Side-chain changes in a minibinder against Nocardia PhoU

The target was the phosphate-specific transport system accessory protein PhoU from Nocardia.

Target sequence: MRTRFHEELEQLTGMLEQMCLRDETAIATATRALLETDIEQAEHAIDLCAHVEAMGQDAEDAAVMLLALQAPVASELRRVVTALQLSANLARMGGLCAHIAGLVRRRHPHPVMPDPLRETVSRMGAAAVSMAASAAQVLATGDAEAAAALEGRDDVMDQLHRDLLNHILGPEYTGGTTTAVDLALLGRYYERFADHTVEVGRRTLFTTTGSTEPE

Starting binder sequence: RRRRKREHDRFFLRVMKKYYKQLRAEGGYTLEEFLELMKGGSSDSDDEYVREDMSNLKELIEDDEDDF

The predicted pose of the binder on its target:
């Protein structure tokens, strides 16, 4: 019973890491699709996101079965609950990538963003990829430095989103209102993706180290 | 940090409210039509973050006192 529980929990944890690696690939692909106005890369990103979402459902089912059949208590219960919370974070990261890629598809063959915003969006994509990679590292090894660093990187993402919003509000922006709404939402998707990587790192570190930094 | 996040969320929602008002003035855009733009697709209705943003925007628009 205990040996079966640990084997199943390790299998679940491995699935969470694989979800995070697919999220990293998906956000990188979606960002390239945005910058290159590339419908094929957008469709590939959407396929990756659908796969992550399906993996999230499988992970949730596995966690529920562990709770129902193994009746874990104390630290073991906390580990399963944490895994369930992580699966939700990772699945939602996939959904956000799908929204980003969806903008490319909806606007094709026209670019989503005006040229002045290309650098900002490129930096948002690079930050998101880096944060997803760090979150995967935390899931794989419990790297406390990687987990701690995510919070500082989230501040950079938030600033990039503010820069984007300030641009579309400013005098240099000459696009239409509907495009401004799309751009504001684009920034929100990247910012929310980053938020999830921080939660992944924080929740994994808490379970691994026993640290009590709930906020 | 949480205070800074709430300030950023409020800023984003104020920007969205501004654009809703512009679209409404330009062509009679309804709140429901604008919220559909925010969803990004019909399957997004189950996304907690999308629902939260939509709910908070509705509240901000209905409580127009915060803008004055």
């Amino acid at each position: 019973m205990r040996t079966r529980f640990h084997e199943e929990l390790e299998q679940l944890t491995g699935m969470l890491e694989q979800m995070c690696l697919r999220d990293e690939t998906a956000i990188a692909t979606a960002t390239r699709a945005l910058l290159e106005t590339d419908i094929e890369q957008a469709e590939h990103a959407i396929d990756l996101c659908a796969h992550v979402e399906a993996m999230g459902q499988d992970a949730e089912d596995a966690a529920v079965m562990l709770l129902a059949l193994q009746a874990p208590v104390a630290s073991e219960l906390r580990r399963v609950v944490t895994a369930l919370q992580l699966s939700a974070n990772l699945a939602r990261m996939g959904g956000l990538c799908a929204h980003i890629a969806g903008l490319v598809r909806r606007r094709h063959p026209h670019p989503v963003m005006p040229d002045p915003l290309r650098e900002t969006v490129s930096r948002m994509g690079a930050a998101a990829v880096s944060m997803a990679a760090s979150a995967a590292q935390v899931l794989a090894t419990g790297d406390a430095e990687a987990a701690a660093a995510l919070e500082g990187r989230d501040d950079v993402m938030d600033q990039l989103h503010r820069d984007l919003l300030n641009h579309i509000l400013g005098p240099e922006y000459t696009g239409g209102t509907t495009t401004a709404v799309d751009l504001a939402l684009l920034g929100r998707y990247y910012e929310r993706f980053a938020d999830h990587t921080v939660e992944v790192g924080r929740r994994t570190l808490f379970t691994t180290t026993g640290s009590t930094e709930p906020e | 940090r949480r205070r800074r996040k709430r300030e950023h969320d409020r800023f984003f929602l104020r920007v969205m409210k501004k654009y809703y008002k512009q679209l409404r003035a330009e062509g009679g855009y309804t709140l429901e039509e604008f919220l559909e733009l925010m969803k990004g697709g019909s399957s997004d209705s189950d996304d907690e973050y999308v629902r939260e943003d939509m709910s908070n925007l509705k509240e901000l628009i209905e409580d127009d006192e915060d803008d004055f």

All structures and binding outcomes described here were computed, not measured.

1. F34L/E48K made the binder far inferior in predicted binding to the starting design, which served as the template. Binder residue 34 shifted its contact from target V181 to L185, and K48 lost the salt bridge that E48 had made with target R92. Either the smaller hydrophobic group or the charge reversal near an arginine could have been responsible.

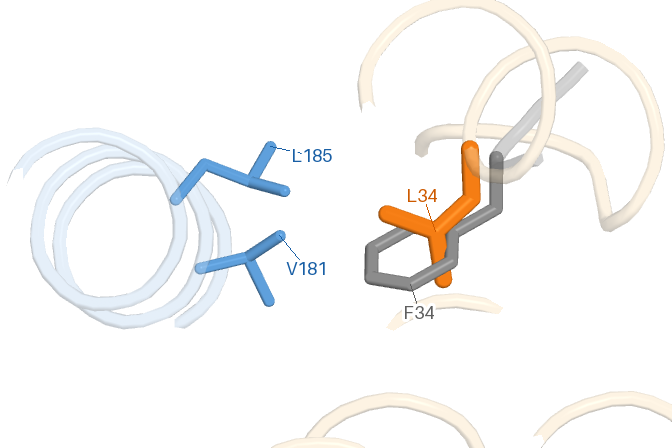
F34L near target V181 and L185, with the old binder laid onto the new pose (old side chain gray, new orange, target residues blue). Here and below, any dashes link polar atoms that lie close in one sampled model; only those that persist from model to model count as bonds in the text.

2. The F11I mutant looked like a large step backward in the model. Isoleucine still touched target R162 and L165 but did not reach L169, and binder H8 lost its hydrogen bond to target H161. The shorter, branched side chain probably covered this surface less well than an aromatic ring.

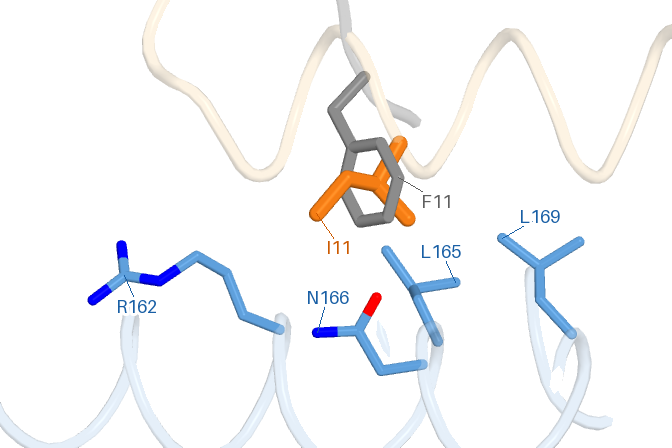
F11I beside target R162, L165, N166 and L169.

3. With F11R/Y49W, the predicted interaction was severely undermined. Binder R11 hydrogen-bonded to target N166, but left L169 and brought a positive charge close to R162. Binder W49 lay against target L96, R188, Y189 and R192, while binder K5 lost its salt bridges to target D154 and D158. Charge repulsion and added bulk may both have contributed.

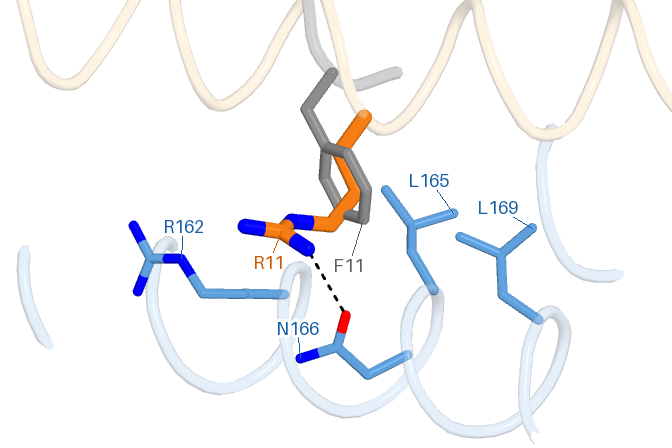
F11R beside target R162, L165, N166 and L169.

4. H8M left the binder on par with the template in predicted binding and was not retained. Methionine gave up the hydrogen bond to target H161 but still rested against H161 and R162, suggesting that the bond was dispensable.

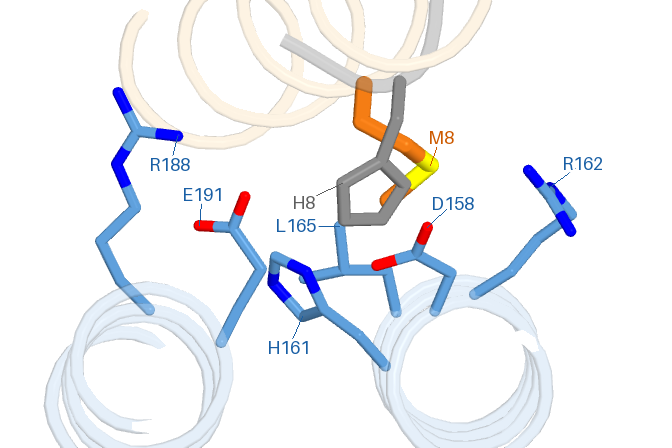
H8M among target residues including D158, H161 and R162.

5. The E48W/Y49H mutant looked neutral in the model and was set aside. Binder W48 leaned on target R92 in place of the salt bridge, while binder H49 kept the tyrosine's contacts with target R192 and H196 and added hydrogen bonds to both. A loss and a gain may have cancelled, or neither mattered much.

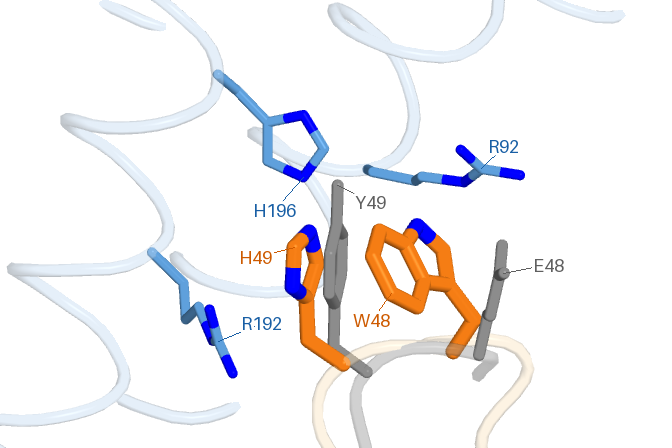
E48W and Y49H with target R92, R192 and H196.

6. After E26D/D47P, the predicted interaction was essentially undisturbed, and the template was kept. Binder residue 26 lost a marginal contact with target T177. In the binder's loop, D47 had only grazed target R92, whereas P47 sat against target H99.

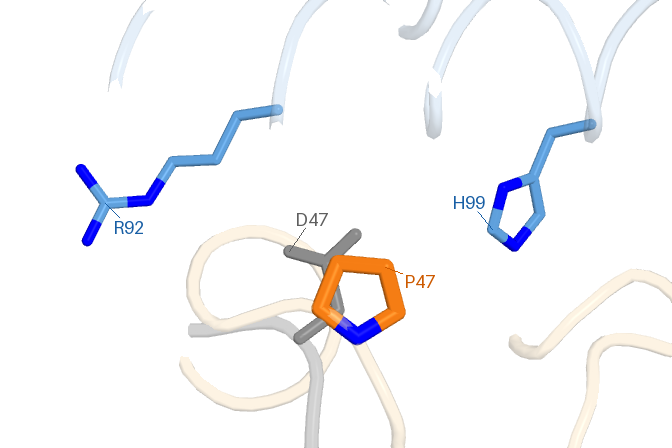
D47P near target R92 and H99.

7. F12K/E48Q made the binder far inferior to the template in predicted binding. The complex could not be modelled reliably, so the new contacts were unknown. Binder F12 had nestled among target H161, L165, A184 and R188, a largely nonpolar site flanked by a positive charge and probably ill suited to lysine. E48Q also removed the charge that had paired with target R92.

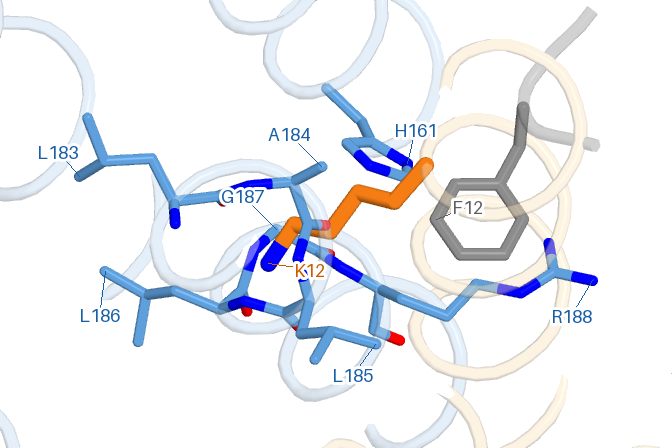
F12K laid onto the earlier design's pose, near target residues including H161, A184, L185 and R188.

8. The F12M mutant looked like a major setback in the model. Methionine preserved contact with target L165, A184 and R188 but not H161, and binder K5 no longer lay against target D158. Hydrophobicity alone was apparently insufficient, as a flexible chain may fill this site less well than a broad, rigid ring.

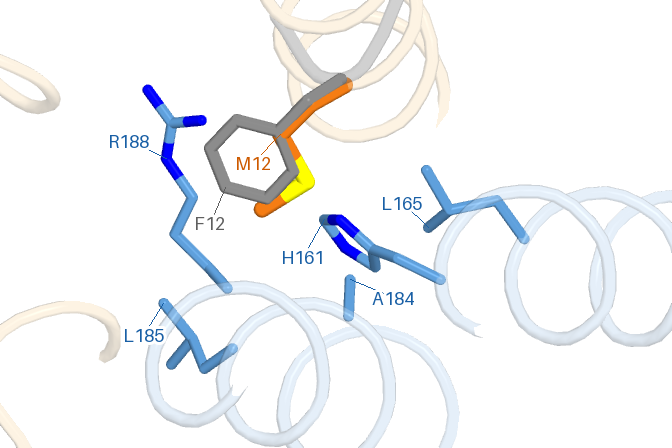
F12M among target H161, L165, A184, L185 and R188.

9. With F12M/E26Y, the predicted interaction was greatly weakened, and the binder could not be placed with confidence. F12M had already been damaging alone, and tyrosine at binder position 26, where glutamate had just brushed target T177, did not rescue it.

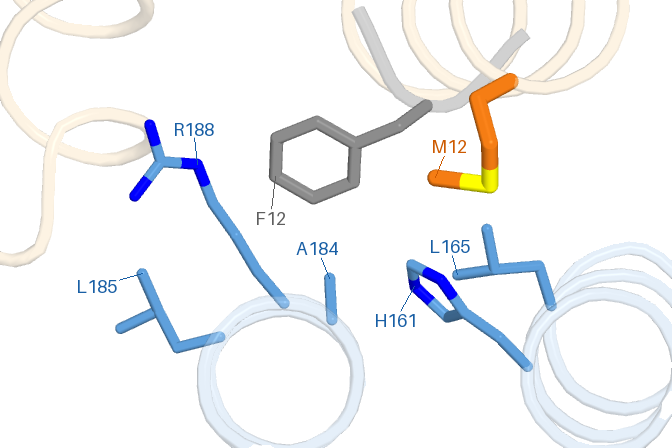
F12M in the double mutant, with target H161, L165, A184, L185 and R188.

10. R2L left predicted binding level with that of the template and was not adopted. Leucine lost the salt bridge to target E215 and found no stable partner. That pairing, at the very end of the target chain, probably contributed little.

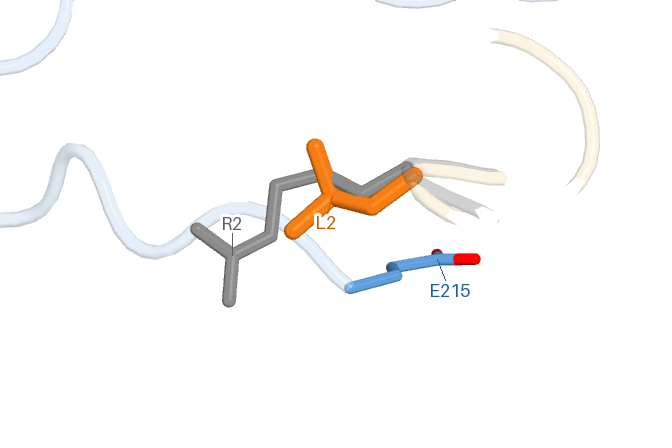
R2L near target E215.

11. The L23F/D46E mutant looked like a step backward in the model. Binder F23 touched target T177 as leucine had, and binder residue 46 lost a faint contact with target R92. Binder R1 also came close to the like charge of target R202, but these small differences did not clearly explain the decline.

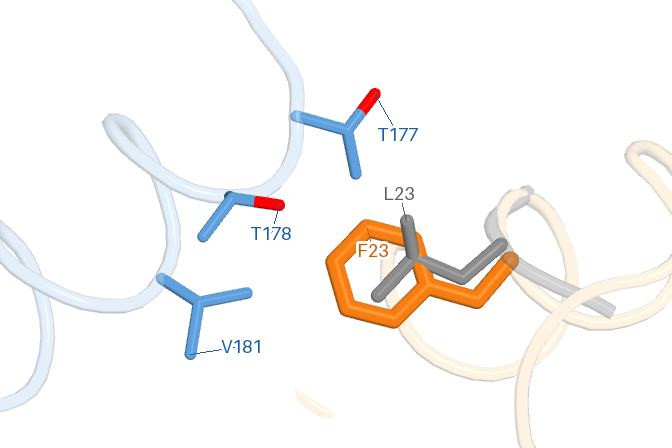
L23F beside target T177, T178 and V181.

12. Owing to M16N, the predicted interaction was badly undermined, and no reliable binding geometry emerged. Binder M16 had rested on target L185, so a shorter, polar amide was presumably a poor partner for that hydrophobic surface.

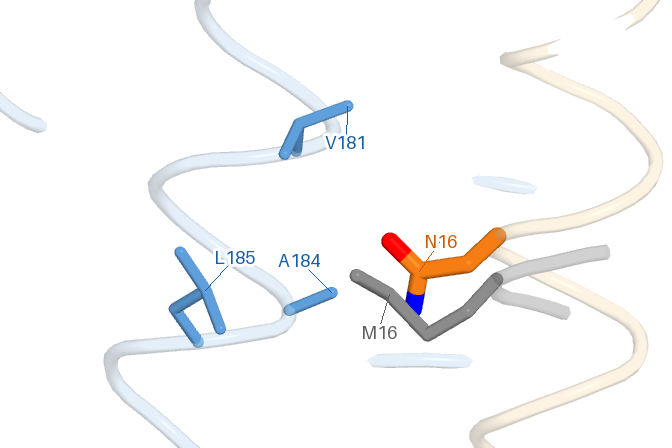
M16N near target V181, A184 and L185.

13. R4K gave predicted binding comparable to the template's and was not kept. Lysine conserved the charge but did not sustain the salt bridge to target D155, which therefore appeared nonessential.

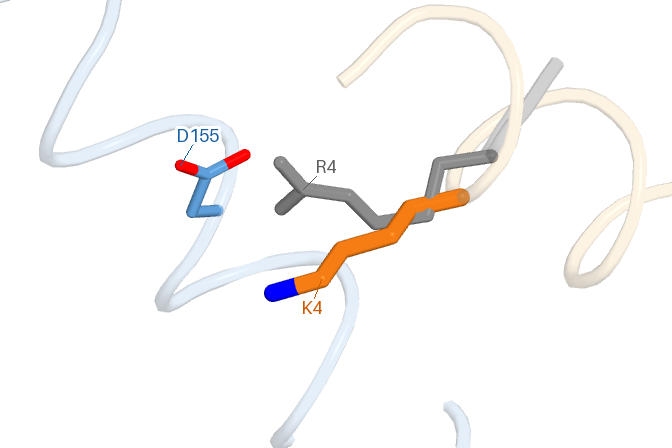
R4K near target D155.

14. The Y49D mutant looked like an improvement in the model and became the template. Tyrosine had lain against target R192 and H196, whereas aspartate formed a salt bridge with R192, hydrogen-bonded to H196 and touched L96. Binder D53 lost its own bridge to target R192, and the backbones of binder L37 and M38 gained hydrogen bonds to target R106 and Y189, respectively. A compact acid probably complemented this basic patch better than a large ring.

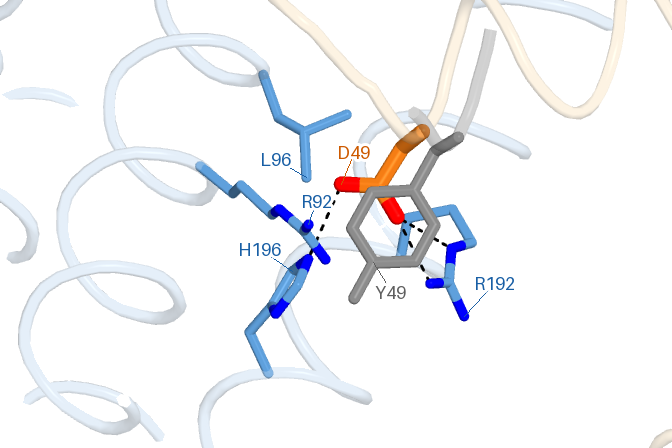
Y49D among target R92, L96, R192 and H196.

15. With F11Y/F34Y, the predicted interaction was about as strong as in the new template, and neither change was carried forward. Binder Y11 kept contact with target L165 and L169, lost R162 and hydrogen-bonded to N166, while binder Y34 stayed on target V181. Keeping both rings probably explained the tolerance.

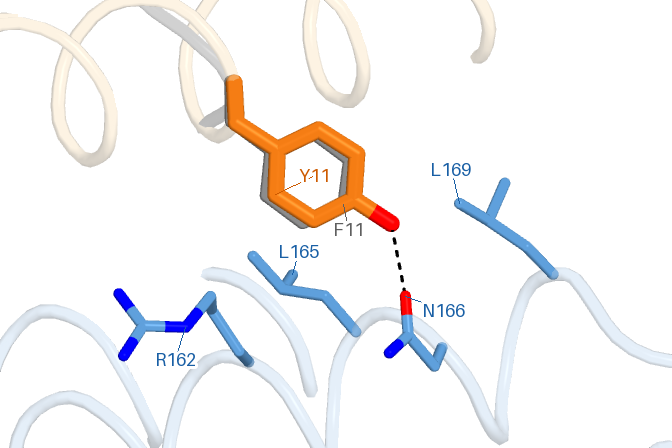
F11Y beside target R162, L165, N166 and L169.

16. Y19L/S43P made the binder superior in predicted binding, and both changes joined Y49D in the template. Binder L19 stayed against target A180 and V181 but gave up the tyrosine's contacts with I168 and T177, including a hydrogen bond to the I168 backbone. Binder E26 gained a hydrogen bond to target T177 and binder V15 reached target L165, although binder F11 left target L169. Binder residue 43 had no steady target contact before or after. Leucine may have let the helix settle differently, and proline may have stiffened the loop, but neither was tested alone.

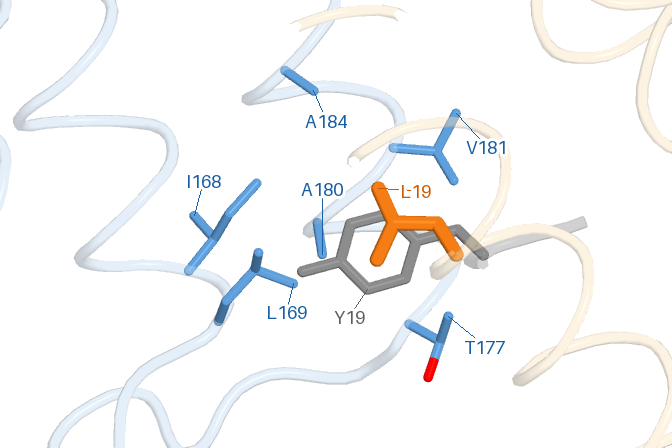
Y19L among target residues including I168, T177, A180 and V181.

17. The E48Q mutant looked equivalent to the template in the model and was not adopted. Glutamine remained against target R92 and replaced the salt bridge with a hydrogen bond, suggesting that the charge was unnecessary. This pointed to F12K as the likelier cause of the loss in mutant 7, although the template had since changed.

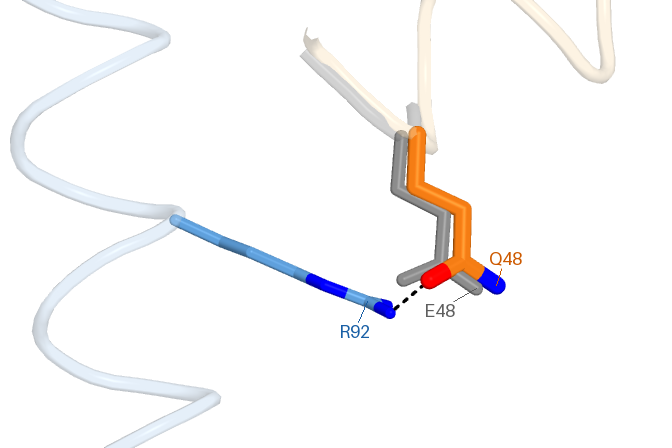
E48Q beside target R92.

The best design overall was mutant 16, carrying Y19L/S43P/Y49D. Its interface was modelled with confidence, and its predicted binding was far better than that of the starting design.

Final binder sequence: RRRRKREHDRFFLRVMKKLYKQLRAEGGYTLEEFLELMKGGSPDSDDEDVREDMSNLKELIEDDEDDF

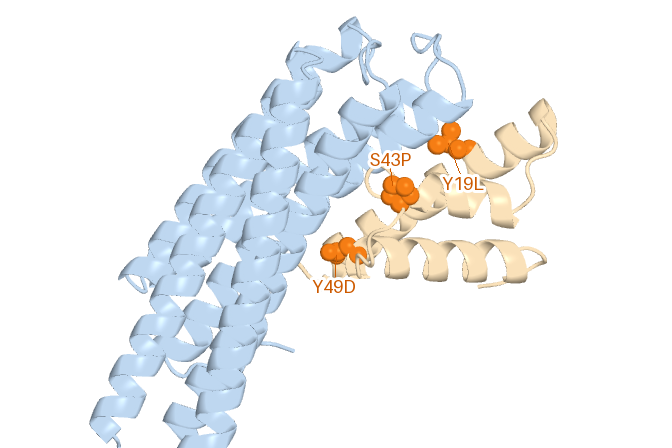
The final complex, with the target pale blue, the binder pale orange and the side chains that differ from the start as orange spheres.

Overall, the predictions favored a binder whose first helix laid a hydrophobic face across target L165, L169, A180, V181, A184 and L185. On that face they favored an aromatic ring at position 11, phenylalanine at 12 and a nonpolar side chain such as methionine at 16. Leucine at 19 was preferred when paired with proline at loop position 43. Complementary charges flanked this core: binder K5, never varied, paired with target D154, D158, E191 and D195, and aspartate at binder position 49 was favored against target R192 and H196. Binder positions 2, 4 and 8 tolerated the loss of a polar bond, and 48 accepted a neutral amide. The models argued most clearly against giving up the ring at 11 or 12 or placing a short polar residue at 16, and less certainly, since these changes came paired with others, against positive charge at 11, 12 or 48.